# Fitting a helical minibinder to a pentapeptide repeat protein

This site posed a mixed chemical problem: its loops placed aromatic and aliphatic side chains beside aspartates and exposed backbone groups. A binder had to cover the greasy parts without stranding the polar ones away from water or a bonding partner. The target was a Methanosarcinaceae sequence with eight pentapeptide repeats, possibly one domain of a larger protein.

Target sequence: MDFSKCNDFILAFGFEDSFLSLSVFSDMNLENTDFTNCQIYDCDFVNTNLTNANFENSDLKNSLFKKANLSFTSFKNAKNYDINPNENFLKKTVFSIPEVISLLDIYDIVLE

Starting 79-residue binder: SLEERILAVAKRLGSIFMDFQAGLSAKFKKPQEQAKAIASKEERERAPEEVRQKRRKIFKVFYKELKKLQKKLLEEAYQ

Structure prediction before any mutation:
Amino acid sequence: MDFSKCNDFILAFGFEDSFLSLSVFSDMNLENTDFTNCQIYDCDFVNTNLTNANFENSDLKNSLFKKANLSFTSFKNAKNYDINPNENFLKKTVFSIPEVISLLDIYDIVLE
Amino acid sequence: SLEERILAVAKRLGSIFMDFQAGLSAKFKKPQEQAKAIASKEERERAPEEVRQKRRKIFKVFYKELKKLQKKLLEEAYQ
């Protein structure tokens, strides 16, 4: 067993295919954590290390990302996220078209 | 084996973590819904954040204790 990829919980703790509601992950190290195919509603990822975490195909309705490290984090085919790029660290973060347009919500612009 | 003991620790900690999150979710479901229903735009932004801050404070205490438990269980598993 390779323990070098463990987050703050020892060993391969993942949330694949989960329903998470009003859950708090603040201040956690969730590097490499599997959040694929999840319903993640009203969750809190404040000051969370999500480097290489995977939210592919997940619904992130009303979930908060603030001061999160989203380096190499995947939001491929994820929906309903509201991520302020000025409040989080983005480096090679993966998004899909057209949902990535939501990153512009912080600006007072009109899209047609 | 050591691998089996470490896996048991991870499973136990994961279960404790998820049980706590379920309780936290149940405790704050109604307050969060009420905060989001406020009519004023300014209050609609502030009130949900106040509910989130209360949740984070409760979680912080729990997470500190969970990490102490993790350290103890790992030390026992490595003996």

All structures and binding outcomes here came from computation, and none was measured. A script chose the binder changes named in each heading, and each design was compared with the parent sequence, meaning the best one so far.

## Leucine 13 to asparagine, leucine 24 to isoleucine, lysine 29 to tyrosine, lysine 36 to isoleucine

This design ranked far worse and could not be placed reliably. In the parent sequence, Leu24 and Lys29 of the first helix had rested on target Val24 and Leu22, while Lys36 paired with target Asp42. Isoleucine could not preserve that salt bridge, though any of the changes might have contributed.

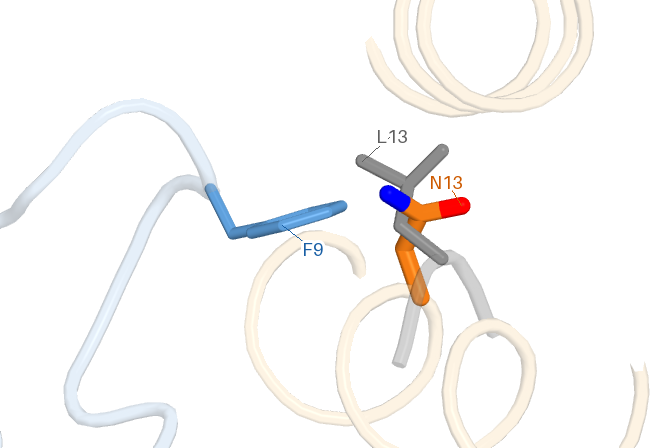
Leucine 13 to asparagine, overlaid on the parent pose near target Phe9, with the old side chain gray, the new orange and the target blue. In every panel, a dashed line is a polar contact in that particular model; a bond that most other predictions lack is treated as absent in the text.

## Alanine 10 to glutamate, phenylalanine 17 to methionine, glutamine 21 to asparagine, tyrosine 63 to leucine

These changes were predicted to impair binding severely, and no dependable pose emerged. Binder Phe17 and Tyr63 had converged from separate helices on target Phe9 and Met28. Removing both rings while putting a charge beside target Ile10 probably suited this nonpolar patch poorly.

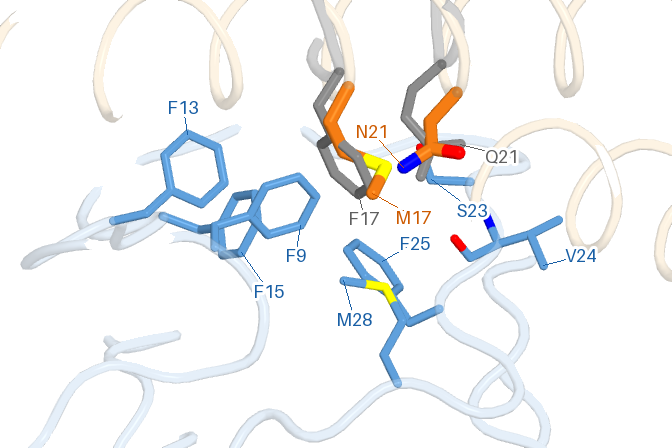
Phenylalanine 17 to methionine and glutamine 21 to asparagine, overlaid on the parent pose near target Phe9, Ser23 and Phe25.

## Phenylalanine 17 to arginine, arginine 52 to histidine, arginine 55 to tryptophan

The design ranked far worse, its placement uncertain. Arginine at binder position 17 would have brought charge among target Phe9, Phe25 and Met28. Both replaced arginines, on the second helix, had hydrogen-bonded to the target backbone, offering another possible explanation.

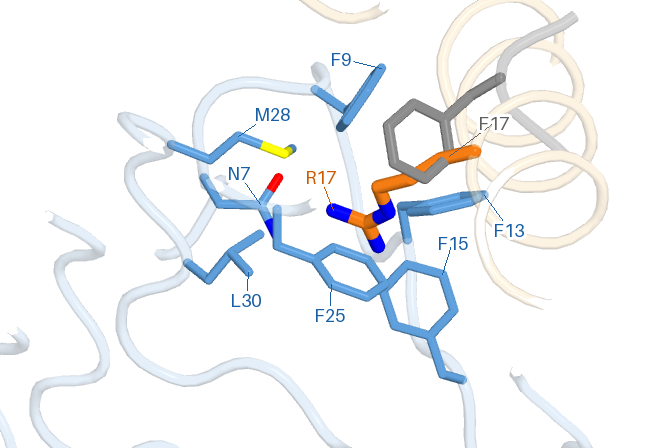
Phenylalanine 17 to arginine, overlaid on the parent pose near target Phe9, Phe25 and Met28.

## Phenylalanine 17 to alanine, glutamine 21 to methionine, glutamine 70 to tyrosine

Predicted binding fell sharply, leaving no trustworthy pose. Alanine could not fill the space of binder Phe17, and methionine could not donate the hydrogen bond from Gln21 to the backbone of target Val24. Binder Gln70 had also bonded to backbone, at target Asp8 and Ile10.

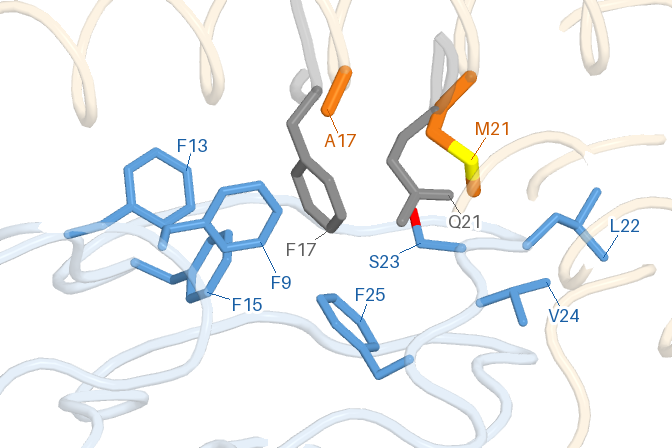
Phenylalanine 17 to alanine and glutamine 21 to methionine, overlaid on the parent pose near target Val24 and Phe25.

## Arginine 56 to lysine, phenylalanine 59 to tyrosine, leucine 66 to isoleucine

The modelled interface deteriorated, and the binder shifted. Its Lys56 paired with target Asp27, whereas arginine had paired with Asp44. Binder Tyr59 exchanged target Met28 for Ser23, and Ile66 lost target Phe9. Together, even conservative changes had rearranged the contacts.

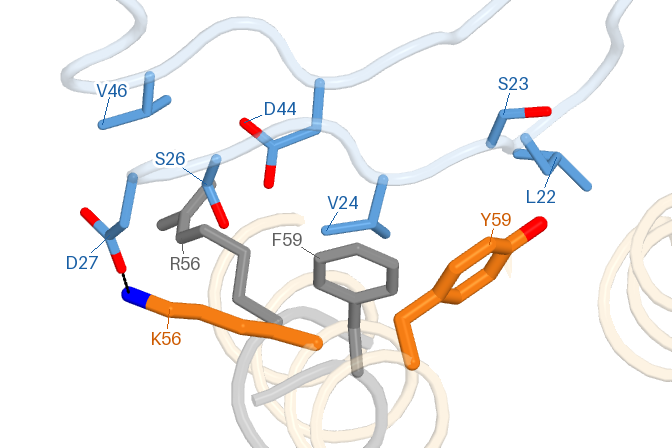
Arginine 56 to lysine and phenylalanine 59 to tyrosine, with target Ser23, Asp27 and Asp44.

## Glutamine 21 to asparagine

This single change ranked worse. Binder Asn21 still lay against target Ser23 and bonded to the Val24 backbone, so the contacts did not explain the result. An amide with one methylene less reach may have made that bond less comfortably.

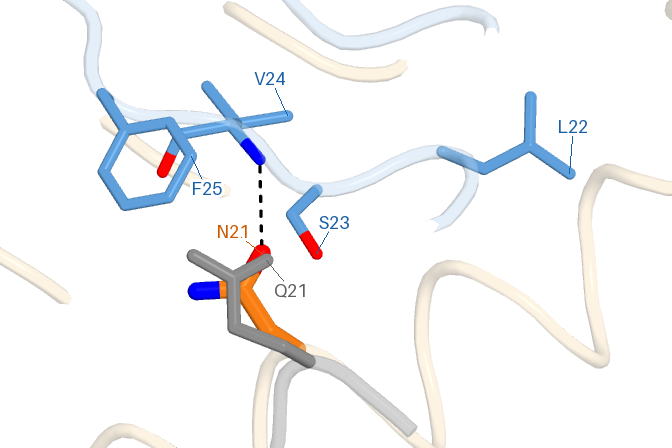
Glutamine 21 to asparagine, with target Ser23 and Val24.

## Glutamate 3 to arginine, isoleucine 6 to serine, lysine 29 to methionine, arginine 56 to tyrosine

The modelled interface deteriorated greatly as the pose moved. Binder Tyr56 only grazed target Ser26 and Asp27, with no salt bridge to Asp44. Binder Ser6 and Met29 lost their predecessors' contacts with target Phe3 and Leu22, and new contacts elsewhere evidently did not compensate.

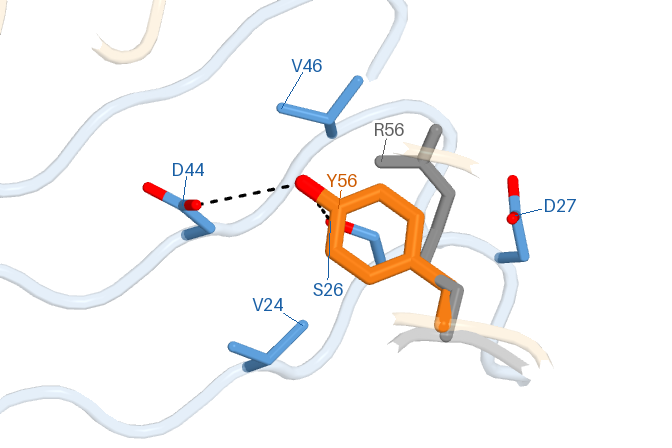
Arginine 56 to tyrosine near target Ser26, Asp27 and Asp44, with the old binder overlaid on the new pose.

## Glycine 14 to arginine, lysine 29 to arginine, arginine 55 to methionine, alanine 77 to valine

This combination ranked far worse and gave no reliable pose. Methionine could not reproduce the bond from binder Arg55 to the backbone of target Asp42. Binder Arg14 would also have placed a charge near target Phe13, plausibly a poor match.

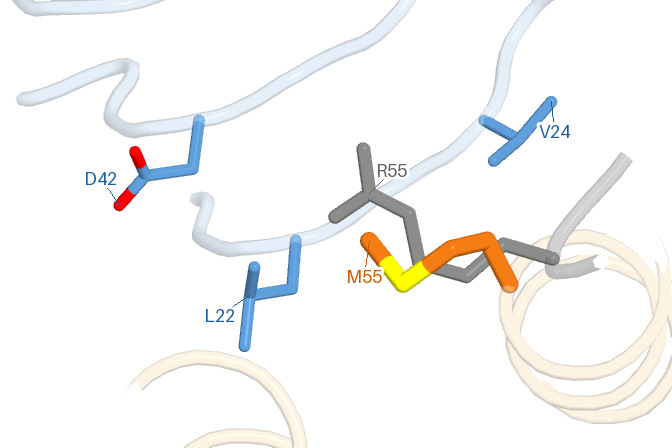
Arginine 55 to methionine, with target Leu22, Val24 and Asp42.

## Arginine 56 to asparagine

On its own, this change was predicted to impair binding. Binder Asn56 hydrogen-bonded to target Asp44 but lost the salt bridge and the packing against Ser26 and Val46. Binder Arg52 took over the pairing with Asp44 while surrendering its backbone bonds. Position 56 seemed to benefit from both length and charge.

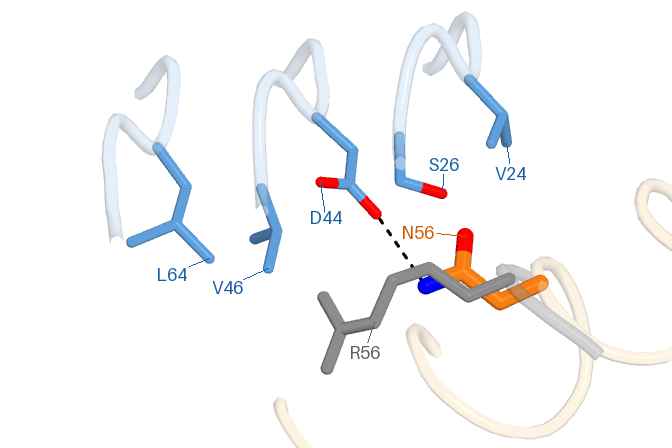
Arginine 56 to asparagine, with target Ser26, Asp44 and Val46.

## Lysine 36 to tyrosine

The modelled interface improved, and Tyr36 entered the parent sequence. A hydrogen bond replaced the salt bridge to target Asp42. Elsewhere, binder Arg55 gained a bond to the backbone of target Leu22, and binder Phe59 reached target Phe25. Exposed salt bridges often contribute little, so better seating may have outweighed the lost charge.

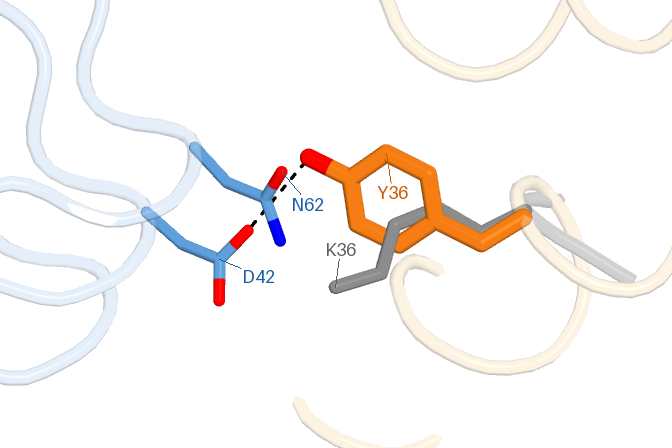
Lysine 36 to tyrosine, with target Asp42 and Asn62.

## Tyrosine 36 to leucine, arginine 55 to lysine, arginine 56 to phenylalanine, phenylalanine 59 to lysine

The design ranked far worse, with no convincing placement. It removed polar partners of target Asp42 and Asp44 and put a charge where binder Phe59 had covered target Val24, Phe25 and Met28. The chemistry was probably mismatched in both regions.

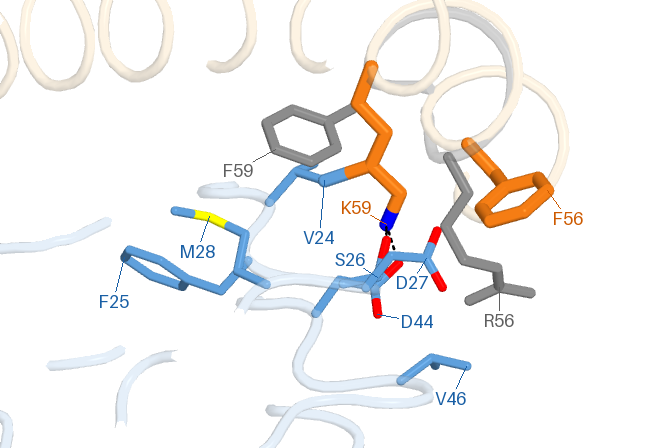
Phenylalanine 59 to lysine and arginine 56 to phenylalanine, with target Phe25, Met28 and Asp44.

## Phenylalanine 17 to leucine, glutamine 21 to alanine, tyrosine 63 to leucine

A large loss of binding was predicted, and the pose was unresolved. Binder Phe17 had touched target Leu11, Phe15, Phe25 and Met28, a spread that leucine might not span. The other changes removed hydrogen-bonding partners of target Val24 and Asp8.

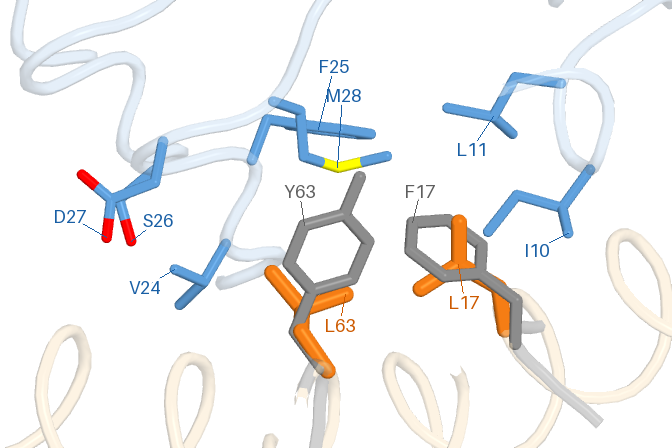
Phenylalanine 17 and tyrosine 63 to leucine, overlaid on the parent pose near target Leu11, Phe25 and Met28.

## Serine 25 to alanine, proline 48 to leucine, arginine 55 to lysine

This design ranked better, and all three changes were carried forward. Binder Ala25 traded a backbone bond at target Ser21 for packing against Leu22. Binder Lys55 kept the bond to target Leu22, lost that to Asp42 and settled against Val24, while binder Gln32 and Tyr36 gained bonds to target Asp42 and Asn62, respectively. Binder Leu48 made no lasting contact but might have altered its helix. No change could be credited alone.

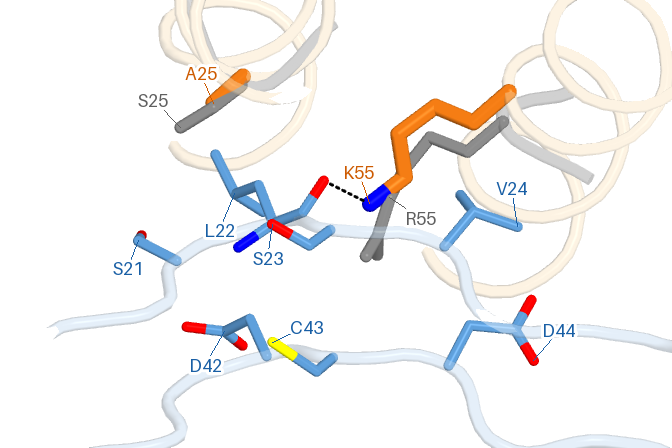
Arginine 55 to lysine and serine 25 to alanine, with target Ser21, Leu22 and Val24.

## Alanine 25 to tyrosine, arginine 56 to methionine, tyrosine 63 to serine

Together these were predicted to impair binding. Binder Tyr25 added contact with target Ser21, but Met56 retained only target Ser26, and Ser63 scarcely reached target Phe9. Losing arginine's pairing with target Asp44 and tyrosine's cover of target Met28 probably outweighed the addition.

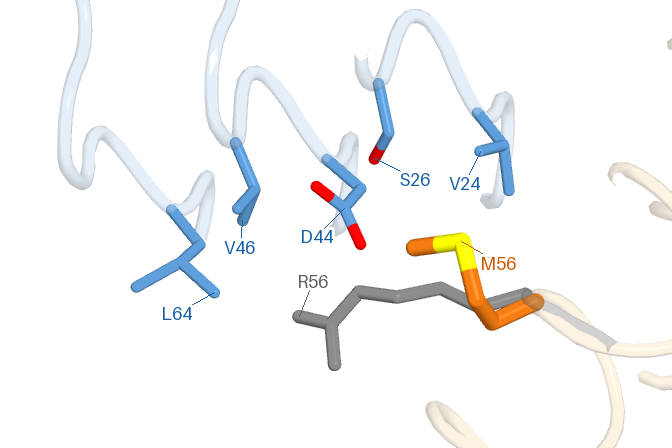
Arginine 56 to methionine, with target Ser26, Asp44 and Val46.

## Leucine 7 to alanine, alanine 25 to proline, tyrosine 63 to phenylalanine

The modelled interface deteriorated. Binder Phe63 touched target Phe9 and Met28, but binder Phe17 and Met18 lost target Met28 and Phe15, respectively. Binder Pro25 still met target Leu22, yet proline lacks a backbone amide hydrogen and may have distorted the first helix.

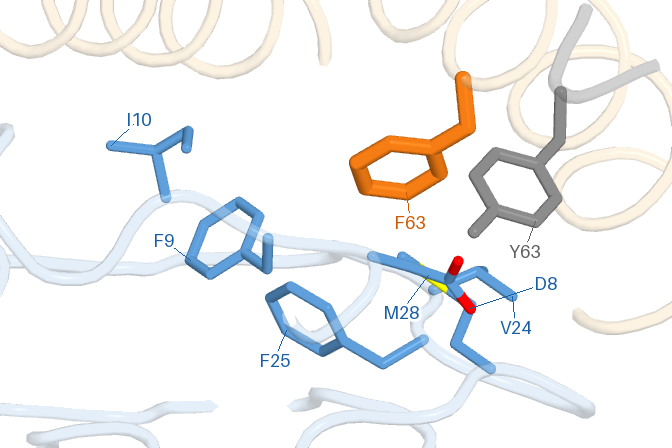
Tyrosine 63 to phenylalanine, with target Phe9 and Met28.

## Glycine 14 to phenylalanine, isoleucine 16 to glutamate, tyrosine 63 to methionine, tyrosine 78 to arginine

These changes were predicted to improve binding, and all were kept. Where glycine had made no steady contact, binder Phe14 lay across target Phe13, Gly14 and Phe15. Binder Met63 met target Phe9 instead of Met28, and binder Phe17 and Phe59 gained target Phe13 and Phe25, respectively. Glu16 and Arg78 had no stable target partners. The added aromatic packing was a plausible cause, although never tested alone.

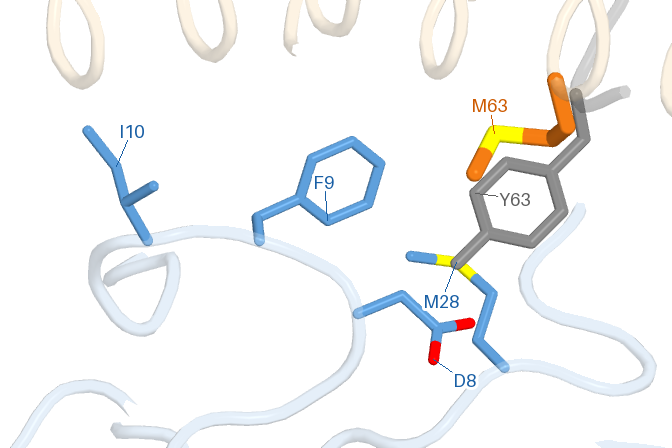
Tyrosine 63 to methionine, with target Phe9 and Met28.

## The resulting binder

That last design was the best overall and ranked far better than the start. It differed by Phe14, Glu16, Ala25, Tyr36, Leu48, Lys55, Met63 and Arg78.

Final sequence: SLEERILAVAKRLFSEFMDFQAGLAAKFKKPQEQAYAIASKEERERALEEVRQKKRKIFKVFMKELKKLQKKLLEEARQ

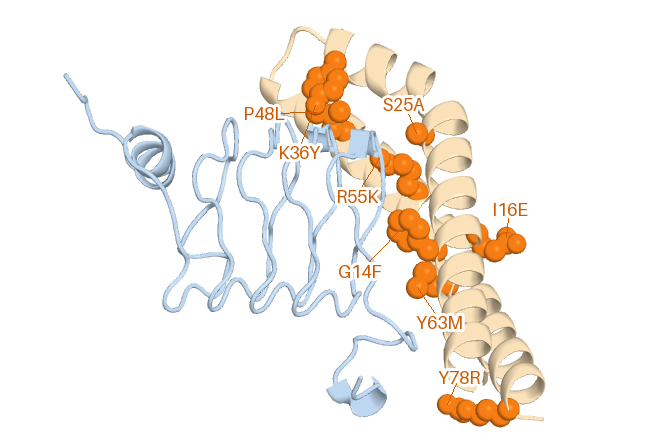
The final complex, with the target pale blue, the binder pale orange and side chains changed from the start as orange spheres.

## What the predictions favored

The predictions favored large nonpolar side chains over target Phe9, Phe13, Phe15, Phe25 and Met28, supplied by binder Phe14, Phe17 and Phe59 with Met18, Met63 and Leu66. Every design lacking Phe17 ranked far worse, although each carried other changes. Position 63 did not require a ring.

Around that patch, single changes gave the clearest evidence. They favored binder glutamine 21 for the backbone of target Val24, tyrosine 36 for target Asp42, and arginine 56 for target Asp44. Binder Lys55 and Gln70 supplied further backbone hydrogen bonds.

The predictions argued against shortening binder Gln21 or Arg56. Less directly, through combined changes, they also argued against proline within the first helix, nonpolar replacements for the partners of the target's aspartates, and charges facing its aromatic patch.